Fitting a minibinder to a RelE/StbE family toxin

The surface this binder covers runs from a short stretch of helix, across several strands, to two loop regions, one of them near the end of the chain. It mixes nonpolar side chains with charged ones, and it belongs to a type II toxin-antitoxin system mRNA interferase toxin of the RelE/StbE family, from Pseudomonadota.

The target sequence is: MKLIWARPSAADRRAIRDYIAQENPAAALALDELFSEKALLLTKHPGIGRPGRIVGTRELVIQRNYILIYRVIGGVVRVLGLVHAARQWPPTP

The starting design is an 88-residue minibinder: SPYTAAQVEEITREMAAAFVRENPQFRDYGEKVVRLLEQVKRDNPGDEAAKVRGFAAIYRELHIVIHTQRHVELDESGEAEGAAALVQ

In silico complex, binder last:
């Protein structure tokens, strides 16, 4: 299968990397590499995620706190988003 | 937590309302969010910290739903078409 990161999901990756890099650049890079590795794993095992919150999506949990949101359509894994499940609580200004 | 229970409830309620205005197909989901907020209040009378935790859990769930729906809409509109940044 092919892997595509939709533009919004690539922006999500960059935002996470930039946020962590403020405190720990090495950890930011390692985590971003892990996101890439997990997304590539979906090209071999697209069913390892769970049905997503939105109909037609699937979700893969990474390191307990990150959720990679994707679809599988026509032999392509399309990554739609990447979110931190708990980091932004309570809402920050 | 810099927010009171009332503040987290209000923010969550307003966010759900705005989401439903933009996405009318989610009306029933928005009503569920309101019911869950009311349930947190019923379940935790006089317990501010428990209400903050309950409202914040609802907020986080709603935030993920909104984020995901926005990205699905961009993908279906074709705006994500040609987004090949990190194609393996």

Nothing here has been measured in a lab, and every structure and effect on binding is a computed prediction. Each mutant is made from the best design so far, called the template. All changes are in the binder, which meets the target mainly through its third helix.

Q: Would you expect p.Val65Ala, in the third helix, to destabilise the complex?

A: Yes, the complex is predicted to be less stable. Binder Val65 rests against target Arg53, and with alanine there the model finds no reliable placement for the binder. The smaller side chain probably gives too little cover to the arginine's nonpolar stem. The template keeps valine.

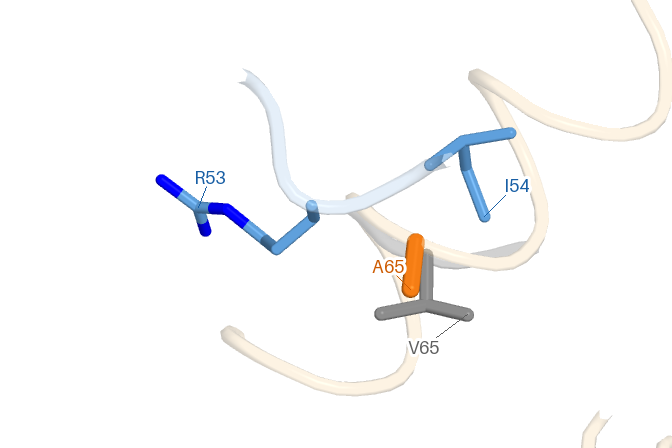
The p.Val65Ala site beside target Arg53 and Ile54, with the old side chain in gray, the new one in orange and target residues in blue. These views use one predicted model apiece and draw its polar contacts as dashes; the text counts only contacts that most of the models share.

Q: How would you rate p.Tyr3Ile, in the binder's opening loop, as a change to binding?

A: Beneficial, the model predicts. Tyrosine lies against target Pro90 and Pro91 and hydrogen bonds to the latter's backbone, while isoleucine touches only Pro90. A nonpolar side chain is a reasonable partner for proline, but the contacts do not explain the gain. Ile3 enters the template.

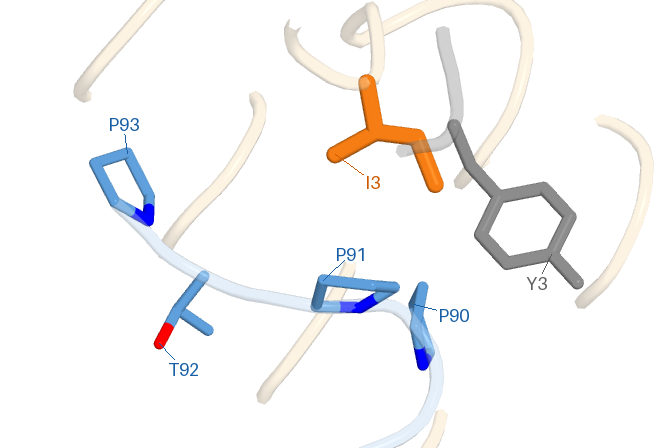
The p.Tyr3Ile site with target Pro90, Pro91, Thr92 and Pro93.

Q: At your best estimate, does combining p.Thr68Trp and p.His71Tyr in the third helix strengthen, weaken or preserve binding?

A: It preserves binding, by the computed estimate. Tryptophan keeps threonine's contacts with target Ile54 and Ile69, spreads to Arg53, Ile67, Gly81 and Val83, and hydrogen bonds to Glu59. Tyrosine, like histidine, meets target Pro8 and Leu80 and bonds to Asp12, and it also reaches Gly81. Other contacts come and go, and binder His67 loses its hydrogen bond to target Asp12. Gains and losses may cancel, and neither change is kept.

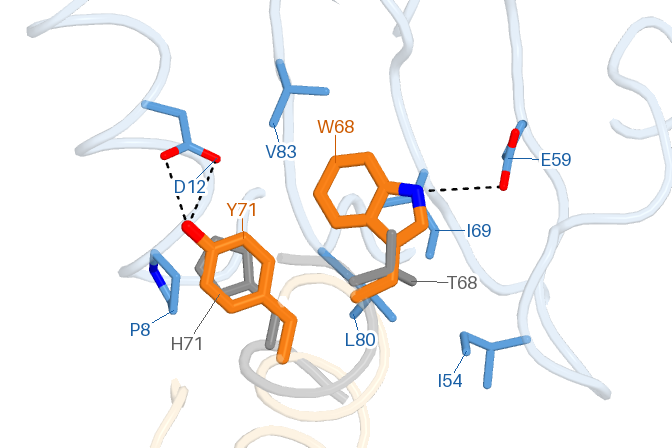
The p.Thr68Trp and p.His71Tyr sites among target Pro8, Asp12, Ile54, Glu59, Ile69, Leu80 and Val83.

Q: I only have budget for mutants expected to improve binding. Does p.Ala84Glu qualify?

A: It doesn't; predicted binding is flat. Late in the third helix, the alanine only grazes the target from Ile4 to Arg7, and glutamate just brushes Trp5. The new charge seems to find no partner, so alanine stays.

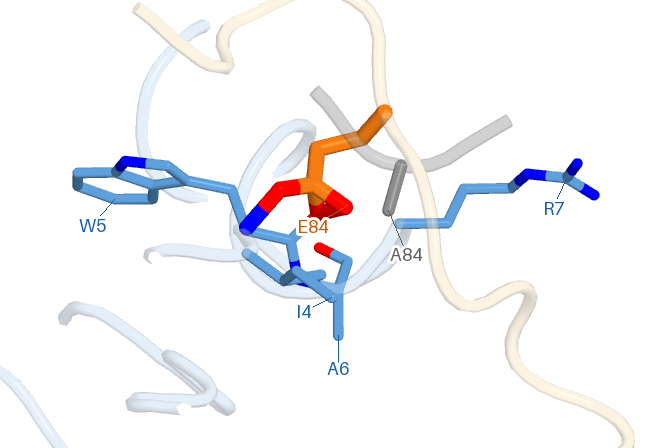
The p.Ala84Glu site near target Ile4, Trp5, Ala6 and Arg7.

Q: In which direction, if any, does binding move with p.His67Phe in the third helix?

A: Upward: predicted binding improves greatly. Histidine hydrogen bonds to target Asp12 and touches Val83. Phenylalanine gives up the bond but lies against target Asp12, Ile69, Gly81, Leu82 and Val83. This largely nonpolar stretch of strand probably suits a hydrophobic ring, with the glycine leaving room for it. Contacts around the target's terminal loop also rearrange, and binder Gln69 reaches target Ile54. Phe67 joins the template.

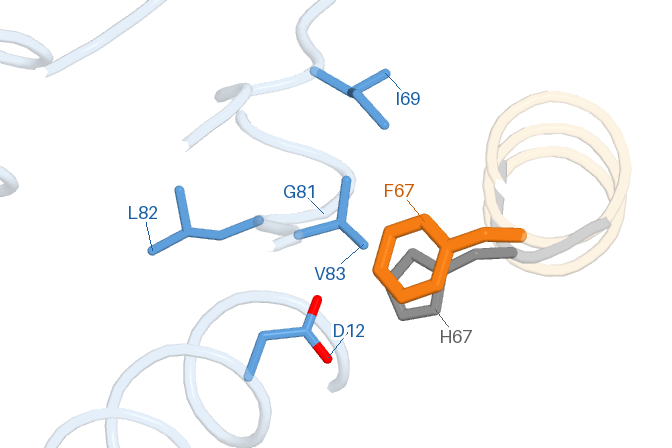
The p.His67Phe site with target Asp12, Ile69, Gly81, Leu82 and Val83.

Q: Would you expect p.His63Thr, one helical turn earlier, to destabilise the complex?

A: Yes, the modelled complex is destabilised. Both side chains touch target Gln88, but binder Gln69 loses its contact with target Ile54. Threonine is short and branches close to the backbone, so it may sit less well in this helix, though the contacts give no firm explanation. His63 stays.

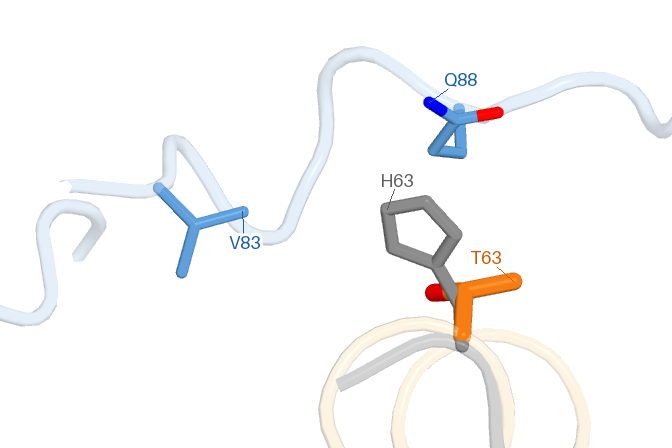
The p.His63Thr site beside target Val83 and Gln88.

Q: How does p.Ala80Phe, further along the third helix, rate as a change to binding?

A: Neutral, according to the prediction. Neither side chain makes lasting contact with the target, and a large ring presumably adds little without a surface to cover. The template is unchanged.

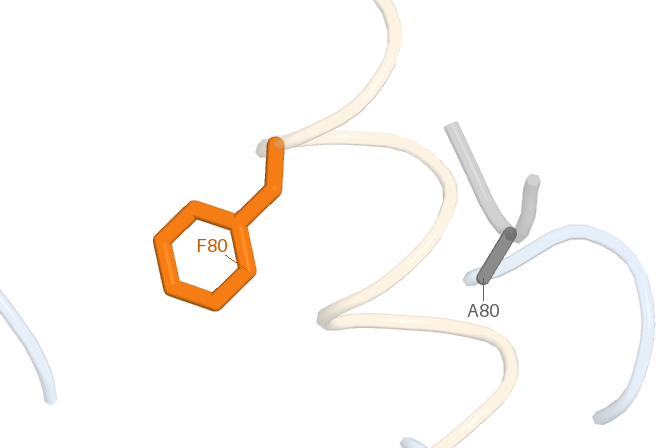
The p.Ala80Phe site, with the old binder laid onto the new pose and no target residue near enough to draw.

Q: Would you estimate that p.Gln69Val, also in the third helix, strengthens, weakens or preserves binding?

A: Preserves it, in the model. Valine touches target Ile54 as glutamine does, and binder Arg60 picks up a contact with target Trp89 to no clear benefit. Either side chain seems to offer enough nonpolar surface for the isoleucine, and the change is not kept.

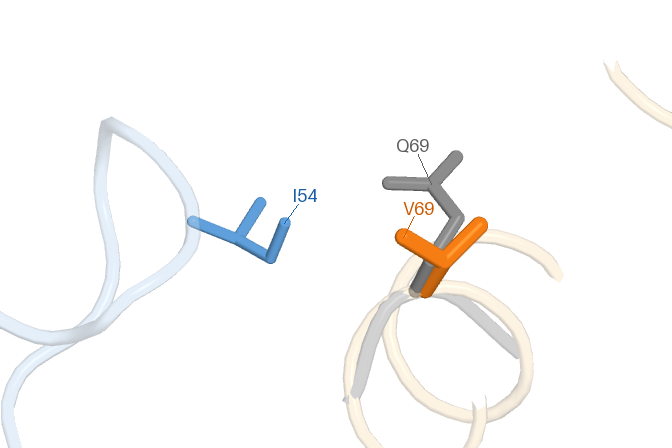
The p.Gln69Val site next to target Ile54.

Q: If only a predicted improvement earns a place in the budget, does p.Phe26Gly qualify?

A: It doesn't; predicted binding falls steeply. Phe26 reaches from a binder loop to target Ile54, and glycine has no side chain to do the same. The binder shifts, separating its Gln69 from target Ile54 and its Tyr59 from target Gln88. The ring probably helps hold the binder in position, and glycine may also loosen the loop. Phe26 stays.

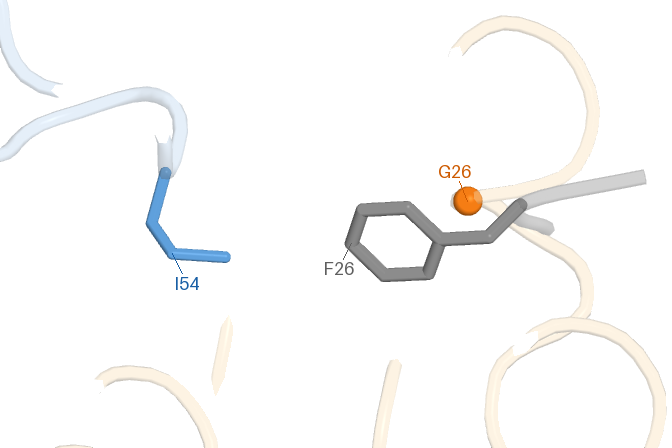
The p.Phe26Gly site with target Ile54.

Q: Which way, if any, does binding go when p.Glu61Tyr and p.Ala85Met are made together in the third helix?

A: Downward: computed binding deteriorates sharply. In the template, binder Glu61 forms a salt bridge with target Arg53, while binder Ala85 only skims target Leu3 and Ile4. The mutant cannot be placed on the target with any certainty. Losing the charge pair is the likelier cause, but the two changes are not tested separately. Both are dropped.

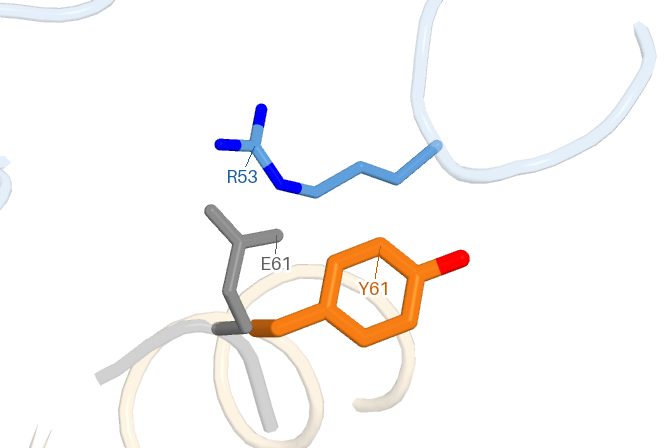
The p.Glu61Tyr site beside target Arg53, with the mutant laid onto the template's pose.

Q: Would you expect the third-helix pair p.Gln69Leu and p.His71Arg to destabilise the complex?

A: No, the complex is predicted to be more stable. Leucine keeps glutamine's contact with target Ile54. Where histidine hydrogen bonds to target Asp12 and touches Leu80 and Gly81, arginine forms a salt bridge with Asp12, lies along Pro8 and Leu80, and hydrogen bonds to the Leu80 backbone. Its reach and positive charge look well suited to this spot, although this mutant cannot divide the credit between the changes. Both enter the template.

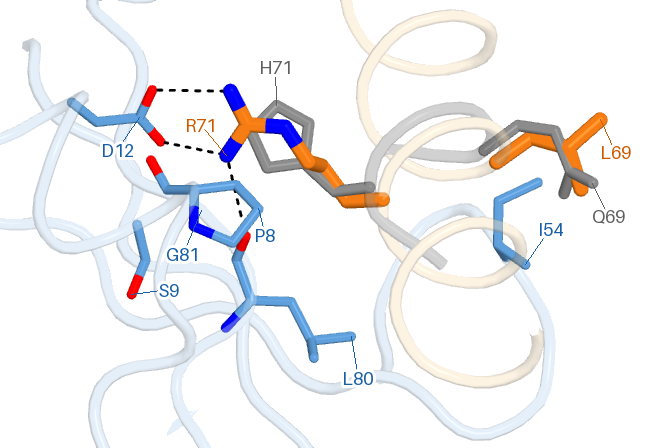
The p.Gln69Leu and p.His71Arg sites with target Pro8, Ser9, Asp12, Ile54, Leu80 and Gly81.

Q: What rating would you give p.Leu74Glu, in the next turn of the helix?

A: Neutral for predicted binding. Leucine leans on target Pro8, whereas glutamate hardly reaches it, and binder Arg60 loses touch with target Gln88. Those contacts appear to contribute little. The template keeps leucine.

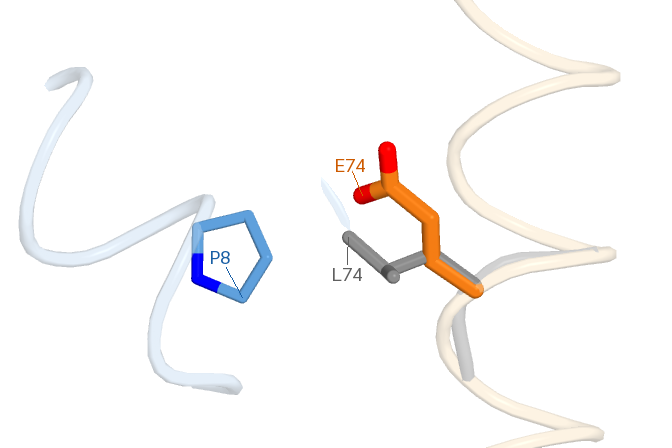
The p.Leu74Glu site near target Pro8.

Q: What is your best estimate for p.Ile64Glu in the third helix: is binding strengthened, weakened or preserved?

A: Greatly weakened, by the model's estimate. Isoleucine sits against target Arg53 and Ala85, and the glutamate mutant has no dependable bound arrangement. An acid near an arginine can look attractive, but this position probably needs nonpolar bulk, and burying a charge means stripping away its water. Ile64 stays.

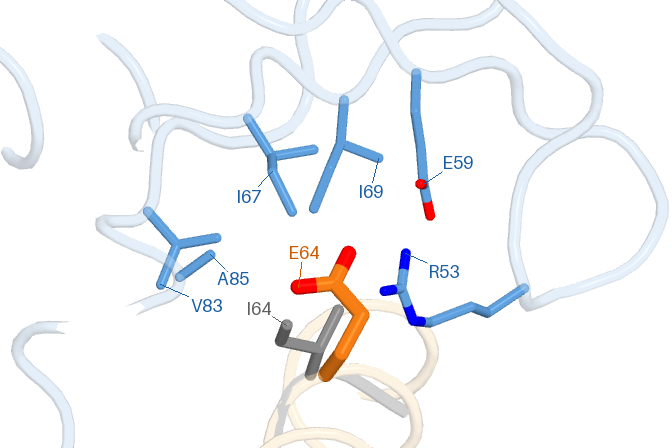
The p.Ile64Glu site among target Arg53, Glu59, Ile67, Ile69, Val83 and Ala85, with the mutant laid onto the template's pose.

Q: My budget covers only expected gains in binding. Does p.Ala56Ser qualify?

A: It doesn't; modelled binding is level. In the current template this third-helix alanine has no persistent target contact, and serine's hydroxyl finds none either. The change is left out.

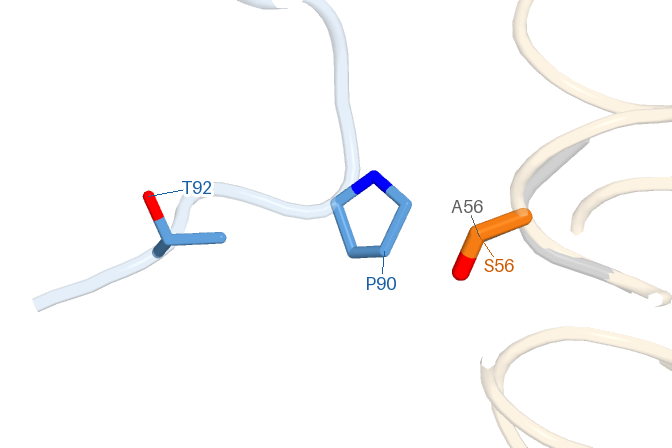
The p.Ala56Ser site with target Pro90 and Thr92.

Q: For the mutant with p.Tyr59Arg and p.Leu69Val, both in the third helix, what is the direction of any change in binding?

A: Downward: predicted binding weakens. Tyrosine lies against target Trp89 and Pro90, while arginine holds no lasting contact. Binder Arg60 and Ile64 also part from target Gln88 and Ala85, respectively. Valine still touches target Ile54 and is neutral when it replaces glutamine, so suspicion falls on the lost aromatic ring, though valine may share the blame. Neither change is kept.

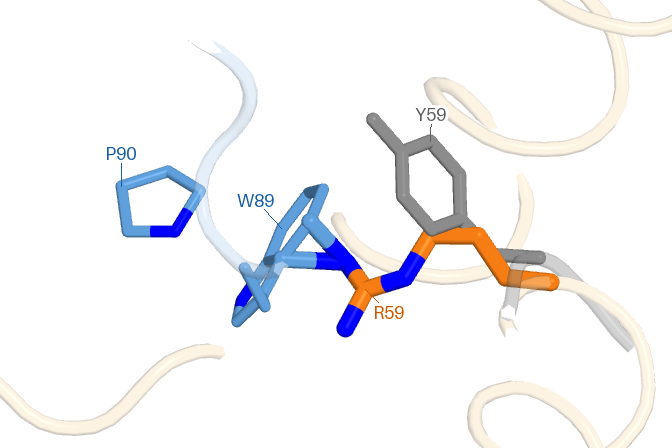
The p.Tyr59Arg site beside target Trp89 and Pro90.

Q: Would you expect p.Arg71Tyr, in the binder's third helix, to destabilise the complex?

A: Yes, and severely, in the prediction. Tyrosine retains the contacts with target Pro8 and Leu80 and adds Ile69, Gly81 and Val83. However, the salt bridge to target Asp12 becomes an ordinary hydrogen bond, and the bond to the Leu80 backbone disappears. Among other losses, binder Phe67 no longer touches target Ile69, so the two rings may be competing for one patch. That could explain why tyrosine is tolerated in the earlier double mutant, which has neither a Phe67 to crowd nor this salt bridge to lose. Arginine stays.

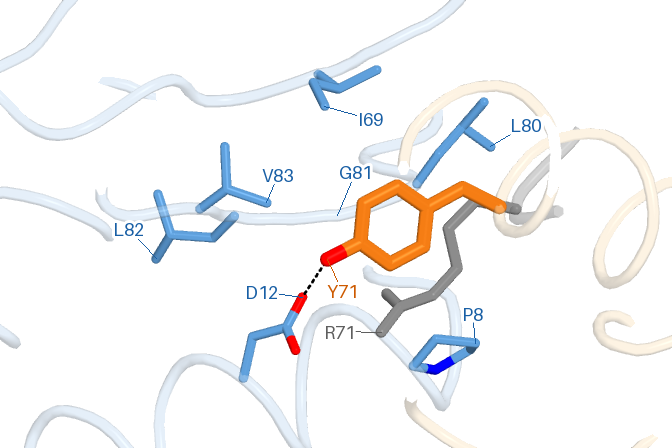
The p.Arg71Tyr site with target Pro8, Asp12, Ile69 and Leu80 through Val83.

Q: How would you rate the effect of p.Phe55His on binding?

A: Most likely neutral, going by the model. Neither ring at this third-helix position stays in touch with the target, which fits the lack of an effect. The template keeps phenylalanine.

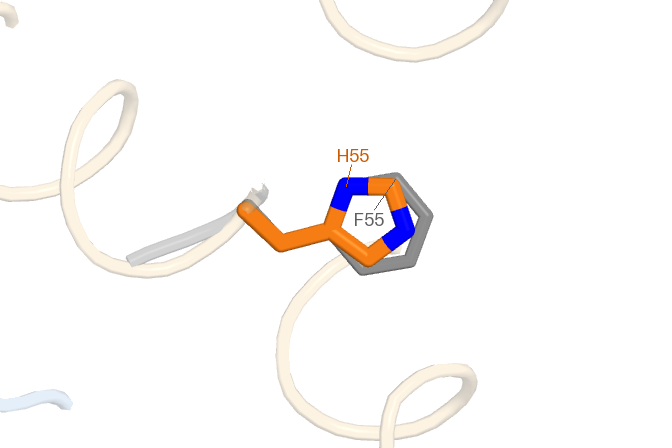
The p.Phe55His site, with no target residue close enough to show.

Q: Do you estimate that p.Ile3Tyr in the opening loop, together with p.Gln7Glu in the first helix, strengthens, weakens or preserves binding?

A: Preserves it, by this prediction. Binder Ile3 now touches target Trp89, and the restored tyrosine covers Trp89, Pro90 and Pro91. Neither side chain at binder position 7 has a regular target partner. Isoleucine's earlier advantage does not show here, perhaps because of the altered template or the second change; the contacts do not settle it. The template stays as it is.

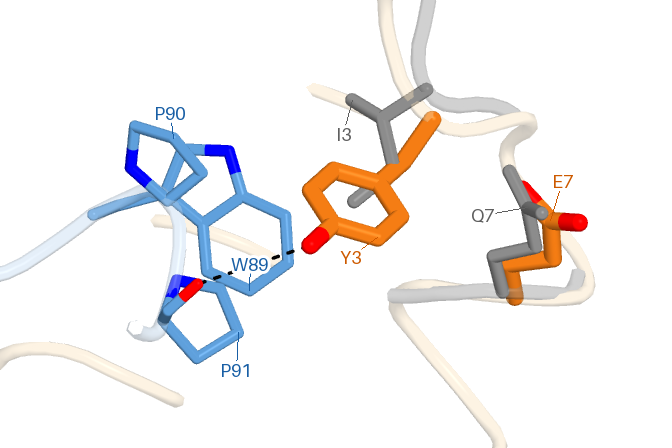
The p.Ile3Tyr and p.Gln7Glu sites with target Trp89, Pro90 and Pro91.

Q: With budget only for predicted improvements, does the third-helix pair p.Arg60Phe and p.Arg71Asn qualify?

A: It doesn't; computed binding drops a long way. In the template, binder Arg60 touches target Ala86 and Gln88, and binder Arg71 links target Asp12 to the Leu80 backbone. The model finds no convincing way to seat the mutant. Asparagine is short and uncharged, so it cannot replace that salt bridge, but the phenylalanine may contribute too. Neither change is kept.

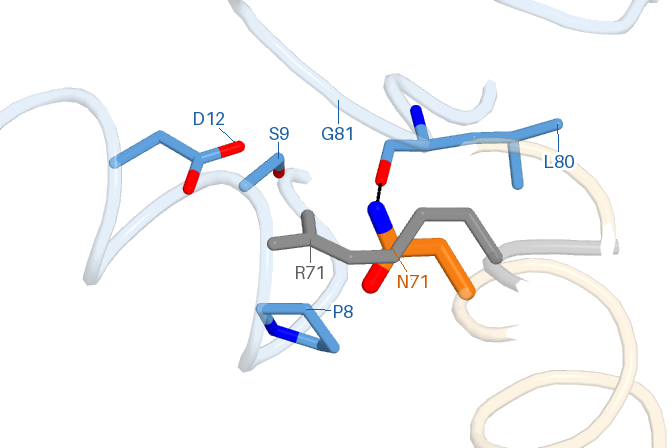
The p.Arg71Asn site among target Pro8, Ser9, Asp12, Leu80 and Gly81.

The best design overall carries p.Tyr3Ile, p.His67Phe, p.Gln69Leu and p.His71Arg. It is predicted to bind far better than the starting design, and its interface is modelled with confidence.

Its sequence is: SPITAAQVEEITREMAAAFVRENPQFRDYGEKVVRLLEQVKRDNPGDEAAKVRGFAAIYRELHIVIFTLRRVELDESGEAEGAAALVQ

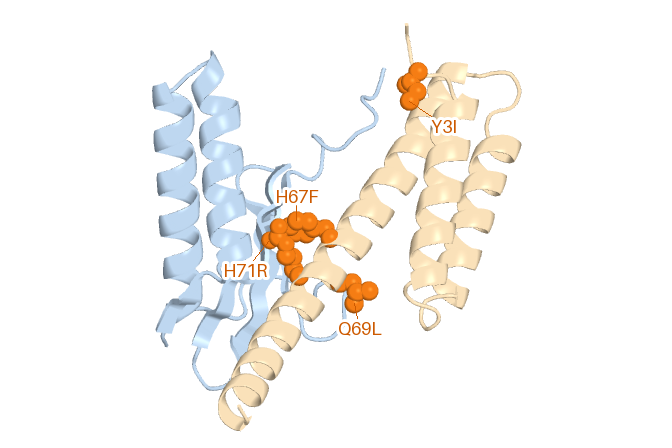
The whole final complex, with the target in pale blue, the binder in pale orange and side chains that differ from the start as orange spheres.

Against this target, the predictions favor a helix that lays nonpolar side chains across the strands and matches the charges around them. The clearest single gain is phenylalanine at binder position 67, over target Ile69, Gly81 and Val83. One turn away, arginine is the favored residue at binder position 71, where it reaches both target Asp12 and the Leu80 backbone. Binder acids meet the target's arginines: Glu61 pairs with target Arg53, Asp75 with target Arg71 and Arg78, and Glu76 with target Arg71, although none of these acids is tested alone.

The target's loops appear to want hydrophobic cover. The predictions favor binder Ile64 and Val65 against target Arg53, binder Phe26 against target Ile54, and probably an aromatic ring at binder position 59 against target Trp89 and Pro90. Histidine does better than threonine at binder position 63, beside target Gln88. Binder positions 69 and 74 look more forgiving, and the benefit of isoleucine at position 3 may depend on context.

The changes to avoid, on these predictions, are shrinking binder Phe26 or Val65, putting an acid at position 64, swapping the arginine at 71 for tyrosine, and probably removing the charge at 61. Changes at binder positions with little or no target contact, such as 55, 56, 80 and 84, bring no predicted gain. A side chain that simply touches more of the target is not reliably favored either, so choose each one for the shape and charge of the patch it faces.